Tuning a minibinder against a Desulfobacteraceae nucleotidyltransferase domain protein

The surface this binder covers centers on one helix of a nucleotidyltransferase domain protein from Desulfobacteraceae. Leucine, isoleucine and methionine give the helix an oily face, bordered by positively charged side chains, with a strand and neighboring loops completing the site.

The target sequence is: MMINKKHIITLLKEYKKKQAKKFGVTKMGIFGSVARGTVNKDSDIDIVVELSKRNLLNRIGLKMSLENFLGMPVDVVTYREDLSPLLKERISKDVIYV

The starting design, an 88-residue helical minibinder, is: PPSPASRADVEEAKAIIRKIALIVFGDDDHVDELFAQMDASGNRGVAAILREAASWLTGMLPDRHQYLIRRLRAIADRLEGAADEEDQ

Structure prediction before any mutation:
């Protein structure tokens, strides 16, 4: 299957509408290789979220739910002000919110 | 909060959870929030947290790591047993 940026954005908009609220997601975006349009079949999808409640169980459930919905591995980053400056710059440079 | 007799079980569970987070995510982000929730809970509350984690993680971890999930369930069993004894 050919996976591209536009297809992933469309799926994530649907995921946010249908499923994301149960994990407390208030904001969701992609960054990294998918957002830059350099994704290949071996890429993980880098997803940044803001959560109303932050704990490990929500992060675990969200990762599994997204992987099942997309059929691809995902990396879930929860946005915080105390993220490393390097990571914050990578997110802000590339991010596409859905 | 957990009873003093259960603190060793809670600390073992935290260590296992941190190990699992490193396996799954490559970092231990968000563990402190979960640990604070565990510290604020009684034995039944901690057991419920551990069983929920075990349920999610059964589908995520390869077979070679499944023993960690069995350890979490065993700790949950001990915490519930301690709570049942207190109710007697």
């Amino acid at each position: 299957m050919m996976i591209n940026k536009k297809h992933i954005i469309t799926l994530l908009k649907e995921y946010k509408k249908k499923q994301a609220k149960k994990f407390g997601v208030t904001k969701m975006g992609i960054f990294g290789s998918v957002a830059r349009g350099t994704v290949n079949k071996d890429s993980d999808i880098d997803i940044v979220v803001e959560l109303s409640k932050r704990n490990l169980l929500n992060r675990i459930g969200l990762k599994m739910s997204l992987e099942n919905f997309l059929g691809m591995p995902v990396d879930v980053v929860t946005y915080r002000e105390d993220l490393s400056p390097l990571l914050k710059e990578r997110i802000s440079k590339d991010v596409i919110y859905v | 909060p957990p009873s003093p007799a259960s603190r060793a079980d809670v600390e073992e569970a935290k260590a296992i959870i941190r190990k699992i987070a490193l396996i799954v995510f490559g970092d231990d982000d968000h563990v402190d929030e979960l640990f604070a929730q565990m510290d604020a809970s009684g034995n039944r509350g901690v057991a419920a947290i551990l069983r929920e984690a075990a349920s999610w993680l059964t589908g995520m971890l390869p077979d070679r790591h499944q023993y960690l999930i069995r350890r979490l369930r065993a700790i949950a069993d001990r915490l519930e047993g301690a709570a049942d004894e207190e109710d007697q």

Every structure here is predicted, and every verdict on binding is computed from those models rather than measured. Each round makes a mutation in the running best, which at first is the starting design.

Binder Trp56, in the third helix, rests against target Phe23, Ile60, Gly61 and Met64. Could W56R weaken the interaction? Unlikely; predicted binding stays similar, and the starting design remains the running best. The arginine touches target Ile60 and hydrogen bonds to the backbone of Leu57, which may offset the lost ring contacts.

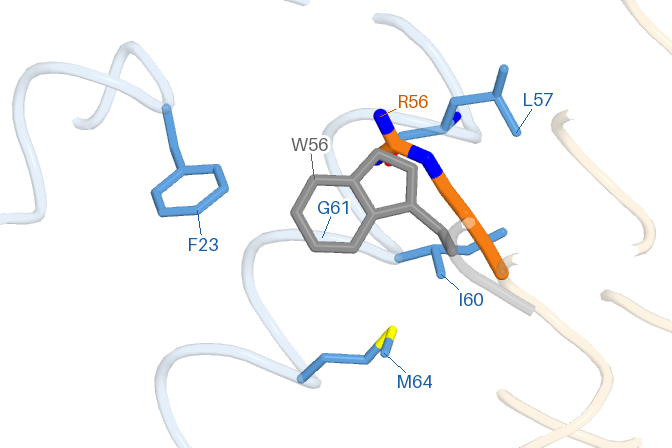
W56R near target Phe23, Leu57, Ile60, Gly61 and Met64, with the old side chain gray, the new one orange and target residues blue. Throughout, dashed lines are the polar contacts of just the one model drawn; only those that persist from model to model count as bonds in the text.

Binder Asp27, in the loop between the first two helices, forms a salt bridge with target Arg59. Does D27P leave binding increased, decreased or unchanged? Greatly decreased, by prediction, so the aspartate stays. The model cannot place this variant reliably on the target. Proline removes the negative charge and restricts the backbone, and either could be responsible.

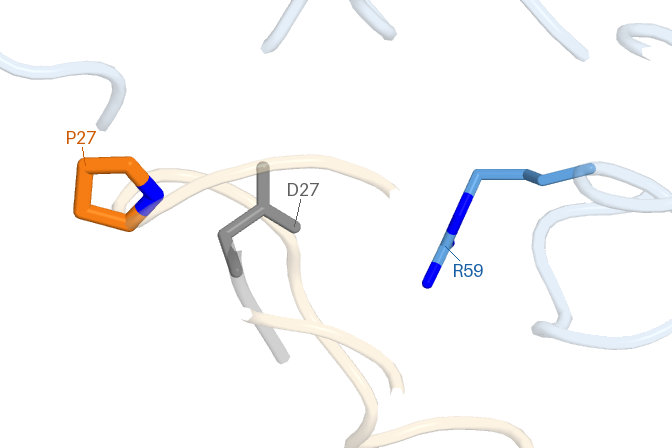
D27P beside target Arg59.

D27N swaps the same aspartate, the partner of target Arg59, for an amide. Is that a gain, a loss or neutral for binding? A large predicted loss, and it is discarded. Again no dependable pose emerges. Since asparagine has nearly the shape of aspartate, the missing charge is the likely cause.

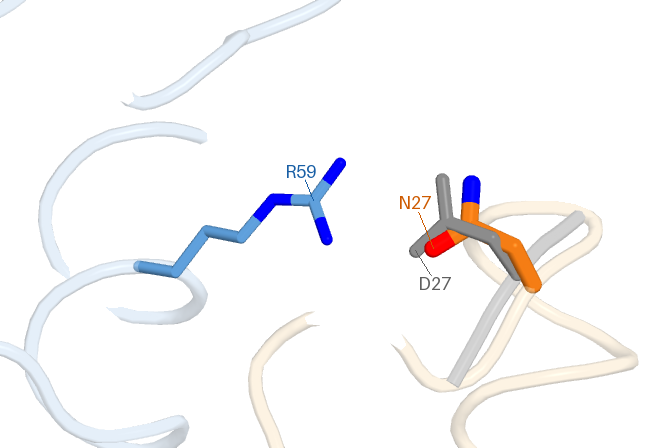
D27N laid onto the earlier design's pose, beside target Arg59.

Further along the loop, binder His30 touches target Arg54, Asn55, Leu56 and Arg59, and both contacts and hydrogen bonds to Thr78. Could H30G weaken the interaction? Unlikely; it is predicted to strengthen it, and this becomes the running best. Gly30 makes a backbone-to-backbone hydrogen bond with target Leu56. Binder Asp29 also gains a backbone hydrogen bond to target Arg59, and binder Gln37 a hydrogen bond to target Asn55. Small, flexible glycine probably lets the loop settle closer.

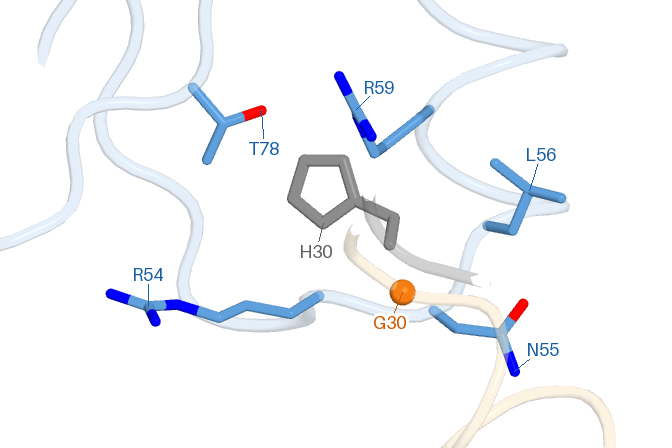
H30G among target Arg54, Asn55, Leu56, Arg59 and Thr78.

Binder Glu85, in the fourth helix, has no lasting contact with the target. Does E85D raise binding, lower it or leave it alone? Predicted binding is about unchanged, and the mutation is not kept. The aspartate makes no consistent contact either, so shortening this side chain presumably matters little.

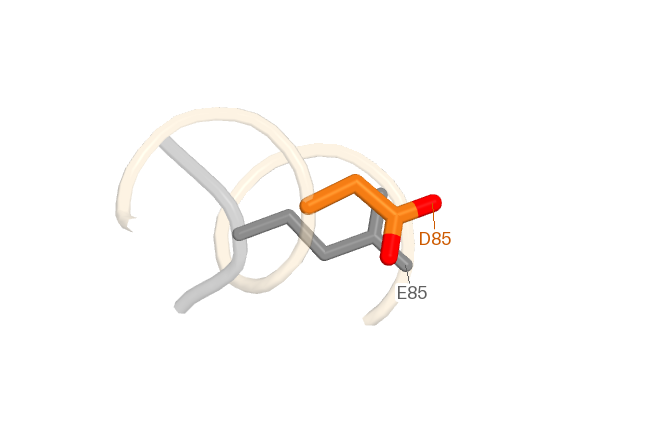
E85D, with no target residue near enough to draw.

Binder Met60, in the third helix, lies against target Lys63 and Met64. Is M60Y a gain, a loss or neutral? A predicted loss, so methionine stays. Tyrosine keeps the contact with target Met64 but gives up Lys63. A rigid ring may follow this surface less well than a flexible chain does.

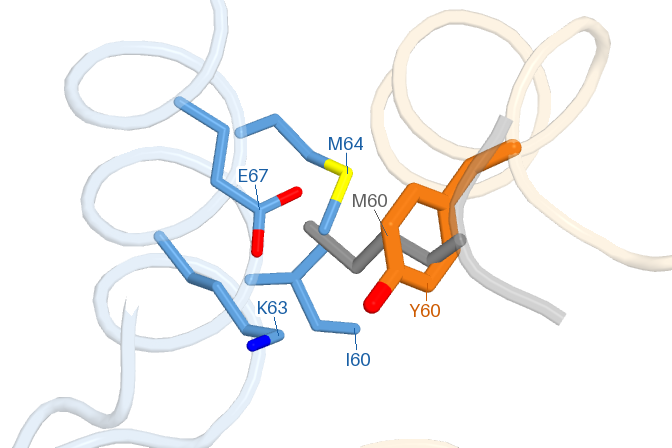
M60Y near target Ile60, Lys63, Met64 and Glu67.

In the second helix, binder Leu34 meets target Asn55, Leu56 and Leu57. Could L34Y weaken the interaction? Yes, it is predicted to weaken it greatly, and it is dropped. Tyrosine still reaches target Leu56 and Leu57 but not Asn55, which also loses its hydrogen bond with binder Gln37. The bulkier ring may push this helix out of position.

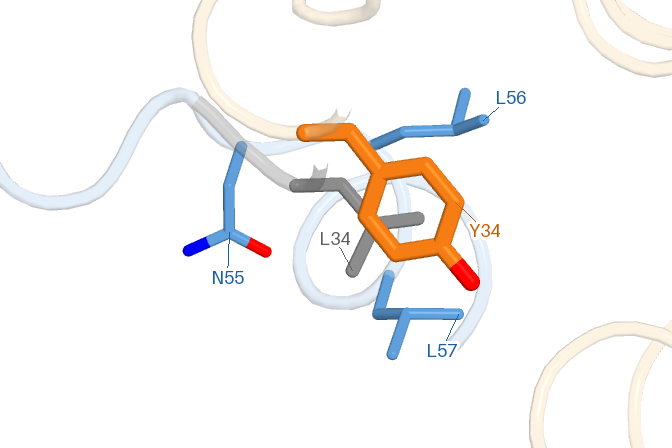
L34Y beside target Asn55, Leu56 and Leu57.

Binder Gly59, in the third helix, only grazes target Met64. Is binding increased, decreased or unchanged with G59L? Essentially unchanged in the prediction, so the running best stands. Leucine does settle against target Met64, but the added contact may be too peripheral to count for much.

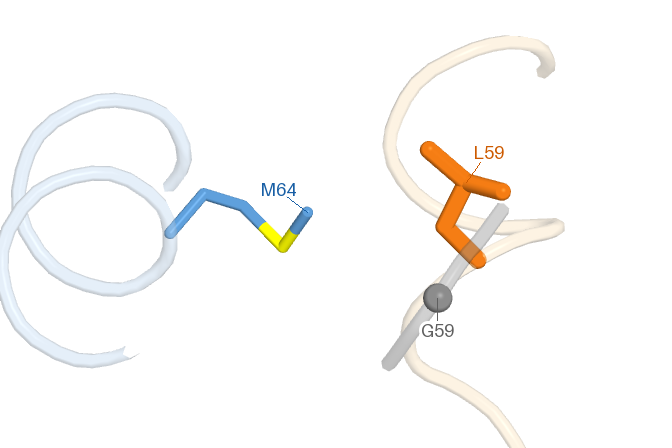
G59L beside target Met64.

Binder Phe25, in the first helix, nestles among target Leu56, Arg59, Ile60 and Lys63. Is F25Y a gain, a loss or neutral? A computed loss, and phenylalanine stays. Tyrosine adds a hydrogen bond to the backbone of target Arg59, but both it and binder Val24 lose touch with target Lys63. Making room for the hydroxyl seems to cost more in packing than the bond repays.

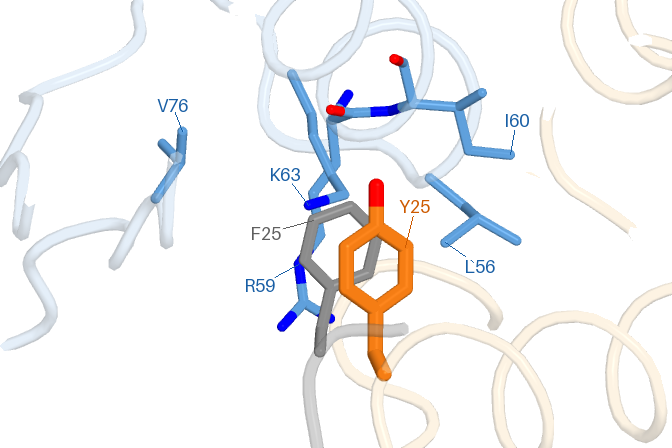
F25Y among target Leu56, Arg59, Ile60, Lys63 and Val76.

F25N replaces that same ring, set against target Leu56, Arg59, Ile60 and Lys63, with an amide. Could it weaken the interaction? Yes, severely, according to the prediction, and it is set aside. There is no trustworthy pose to inspect, but short, polar asparagine is probably a poor cover for this oily patch.

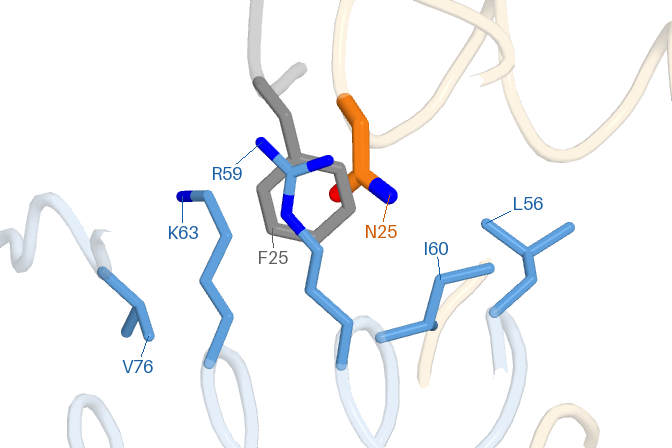
F25N with target Leu56, Arg59, Ile60, Lys63 and Val76.

Back in the loop, binder Gly30 hydrogen bonds through its backbone to target Leu56. Does G30I increase binding, decrease it or leave it unchanged? Predicted binding falls sharply, so glycine stays. The variant has no well-defined placement on the target. Histidine was accommodated here, so size alone is an unlikely explanation; isoleucine branches right beside the backbone and may prevent the loop from taking a suitable shape.

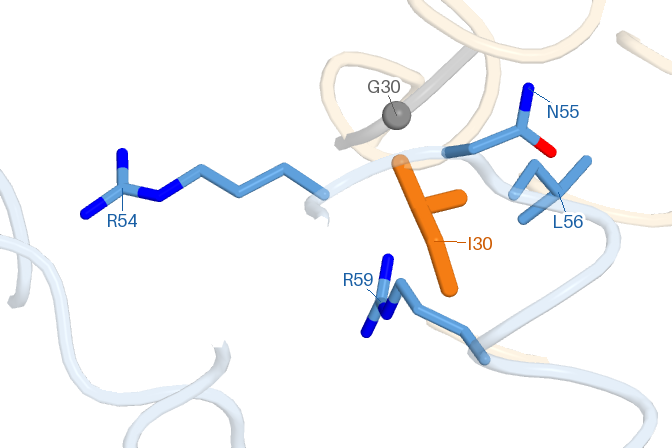
G30I laid onto the earlier design's pose, near target Arg54, Asn55, Leu56 and Arg59.

D27A puts a methyl side chain where the binder's loop aspartate pairs with target Arg59. Is it a gain, a loss or neutral? A large predicted loss, and it is not kept. The model finds no convincing pose, which suggests the salt bridge still matters with Gly30 in the binder's loop.

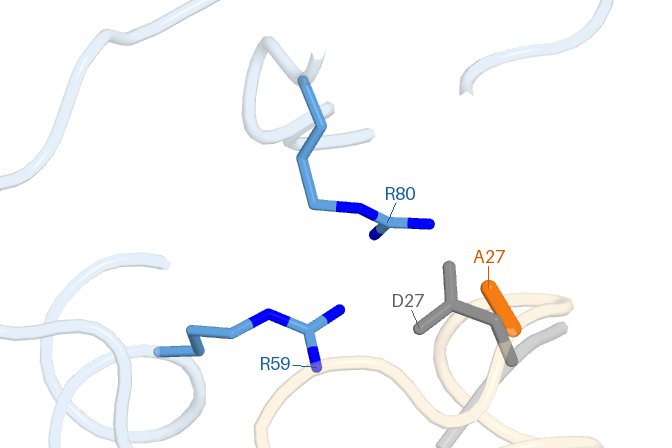
D27A near target Arg59 and Arg80.

D27M gives that position a long, flexible side chain in place of the aspartate facing target Arg59. Could it weaken the interaction? Yes, the predicted weakening is again large, and Asp27 remains. The binder's placement is uncertain here too. Uncharged replacements of quite different shapes have now fared alike, pointing to charge as the common factor.

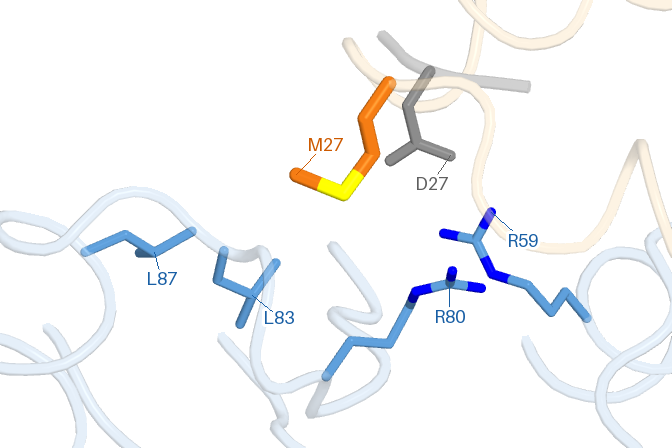
D27M near target Arg59, Arg80, Leu83 and Leu87.

L34Q changes the binder's second-helix leucine, which touches target Asn55, Leu56 and Leu57. Does binding go up, go down or hold steady? It is predicted to hold about steady, and leucine is retained. Glutamine contacts target Asn55 and Leu56 and hydrogen bonds to the backbone of Leu57, while binder Gln37 loses its bond to target Asn55. Tyrosine broke that bond too, so its bulk looks the likelier reason for its poor showing.

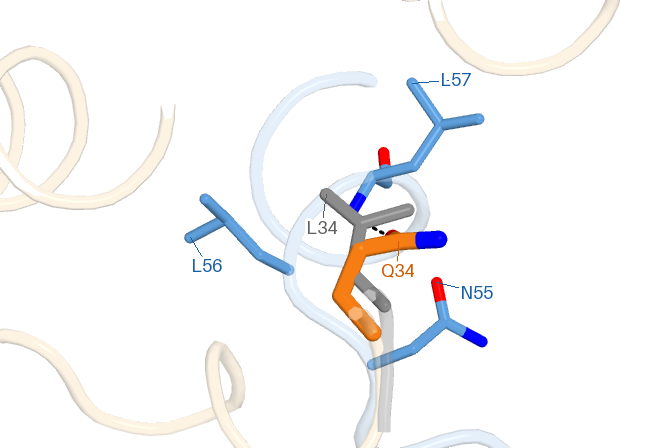
L34Q beside target Asn55, Leu56 and Leu57.

In the running best, which carries H30G, binder Trp56 lies against target Ile60, Gly61 and Met64. Is W56R a gain, a loss or neutral in this setting? A predicted gain, and it joins the running best. Arginine preserves those contacts and adds a hydrogen bond to the backbone of target Leu57. In the first round, that bond came at the expense of packing. H30G may have shifted the fit enough to allow both.

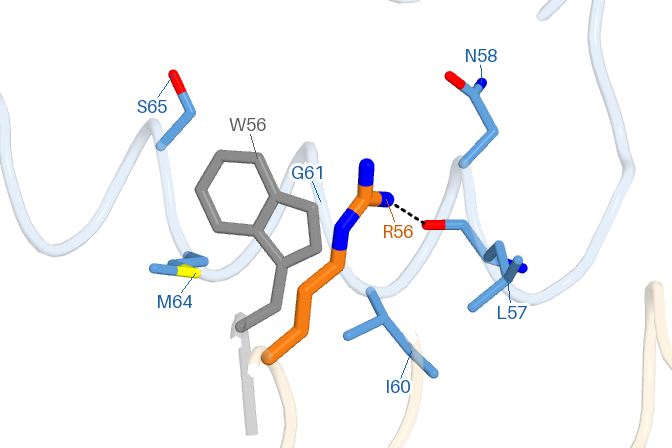
W56R among target Leu57, Asn58, Ile60, Gly61, Met64 and Ser65.

Binder Glu52, in the third helix, leans on target Leu57. Could E52L weaken the interaction? Unlikely; it is expected to stay similar, and the running best is unchanged. Leucine touches the same residue, so the carbon portion of glutamate may already supply what this contact needs.

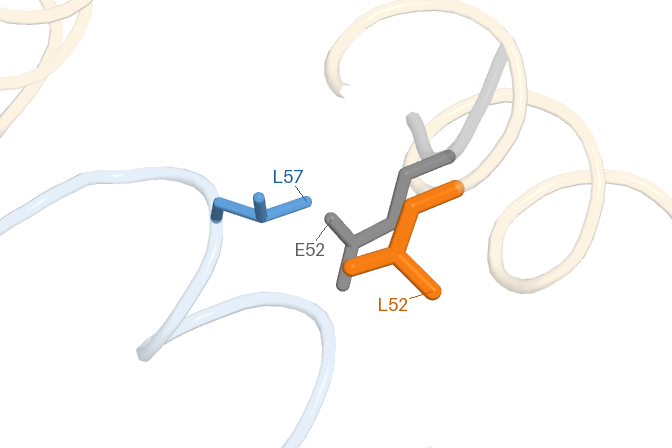
E52L beside target Leu57.

Binder Ile17, in the first helix, just brushes target Leu56. Is binding increased, decreased or unchanged by I17L? Increased, by prediction, and the mutation is carried forward with H30G+W56R. Leucine makes equally faint contact with target Leu56, so the contacts do not explain the improvement.

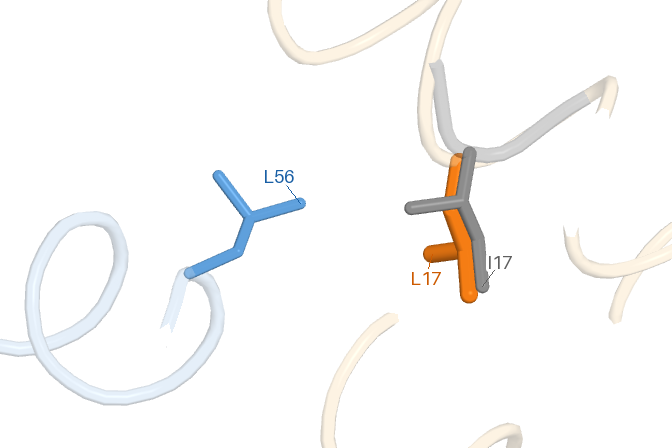
I17L beside target Leu56.

Binder Glu33, in the second helix, sits against target Asn55. Is E33F a gain, a loss or neutral? A predicted loss, so glutamate stays. Phenylalanine reaches target Arg54 as well as Asn55, but binder Glu52 and Arg56 lose their packing against target Leu57, and Arg56 also leaves target Gly61. The ring may tilt the binder, easing its third helix away.

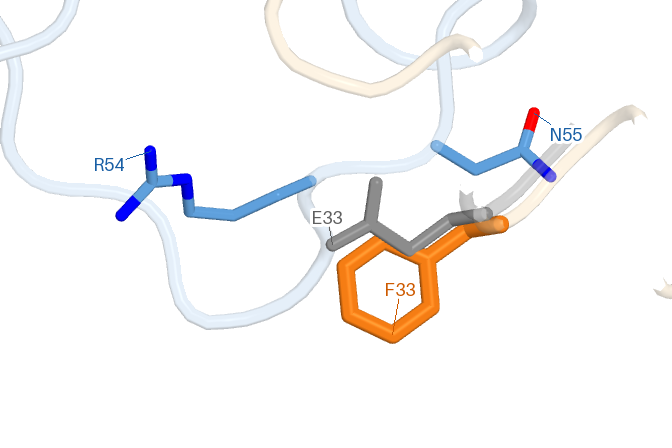
E33F beside target Arg54 and Asn55.

The best design overall is I17L+H30G+W56R. Its predicted binding is far better than that of the starting design, and its interface is modelled with confidence.

Its sequence is: PPSPASRADVEEAKAILRKIALIVFGDDDGVDELFAQMDASGNRGVAAILREAASRLTGMLPDRHQYLIRRLRAIADRLEGAADEEDQ

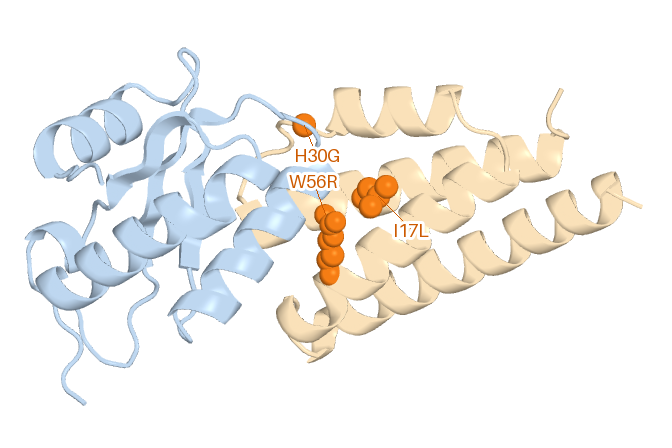
The whole final complex, with the target pale blue, the binder pale orange and the side chains changed by I17L+H30G+W56R as orange spheres.

What does this target want from a binder? The predictions favor a close-fitting nonpolar cover for its helix. Binder Phe25 sits at the center, with Ala21, Val31 and Leu34 against target Leu56. Binder Val24, Leu57 and Met60 together cover target Ile60, Lys63 and Met64. Binder position 34 accepts leucine or glutamine, and position 17 prefers leucine to isoleucine for reasons that remain unclear.

Around that cover, they favor aspartate at binder position 27, which pairs with target Arg59 and Arg80 in the final model, and glycine at 30, where the two backbones meet. With that glycine present, binder Gln37 hydrogen bonds to target Asn55, and arginine at binder position 56 offers both packing and a hydrogen bond to the target backbone.

On the binder, the predictions argue against uncharged residues at 27, isoleucine at 30, asparagine at 25, phenylalanine at 33 and tyrosine at 25, 34 or 60. Adding leucine at 52 or 59 brings no clear predicted benefit, so fit appears to matter more here than extra oily surface.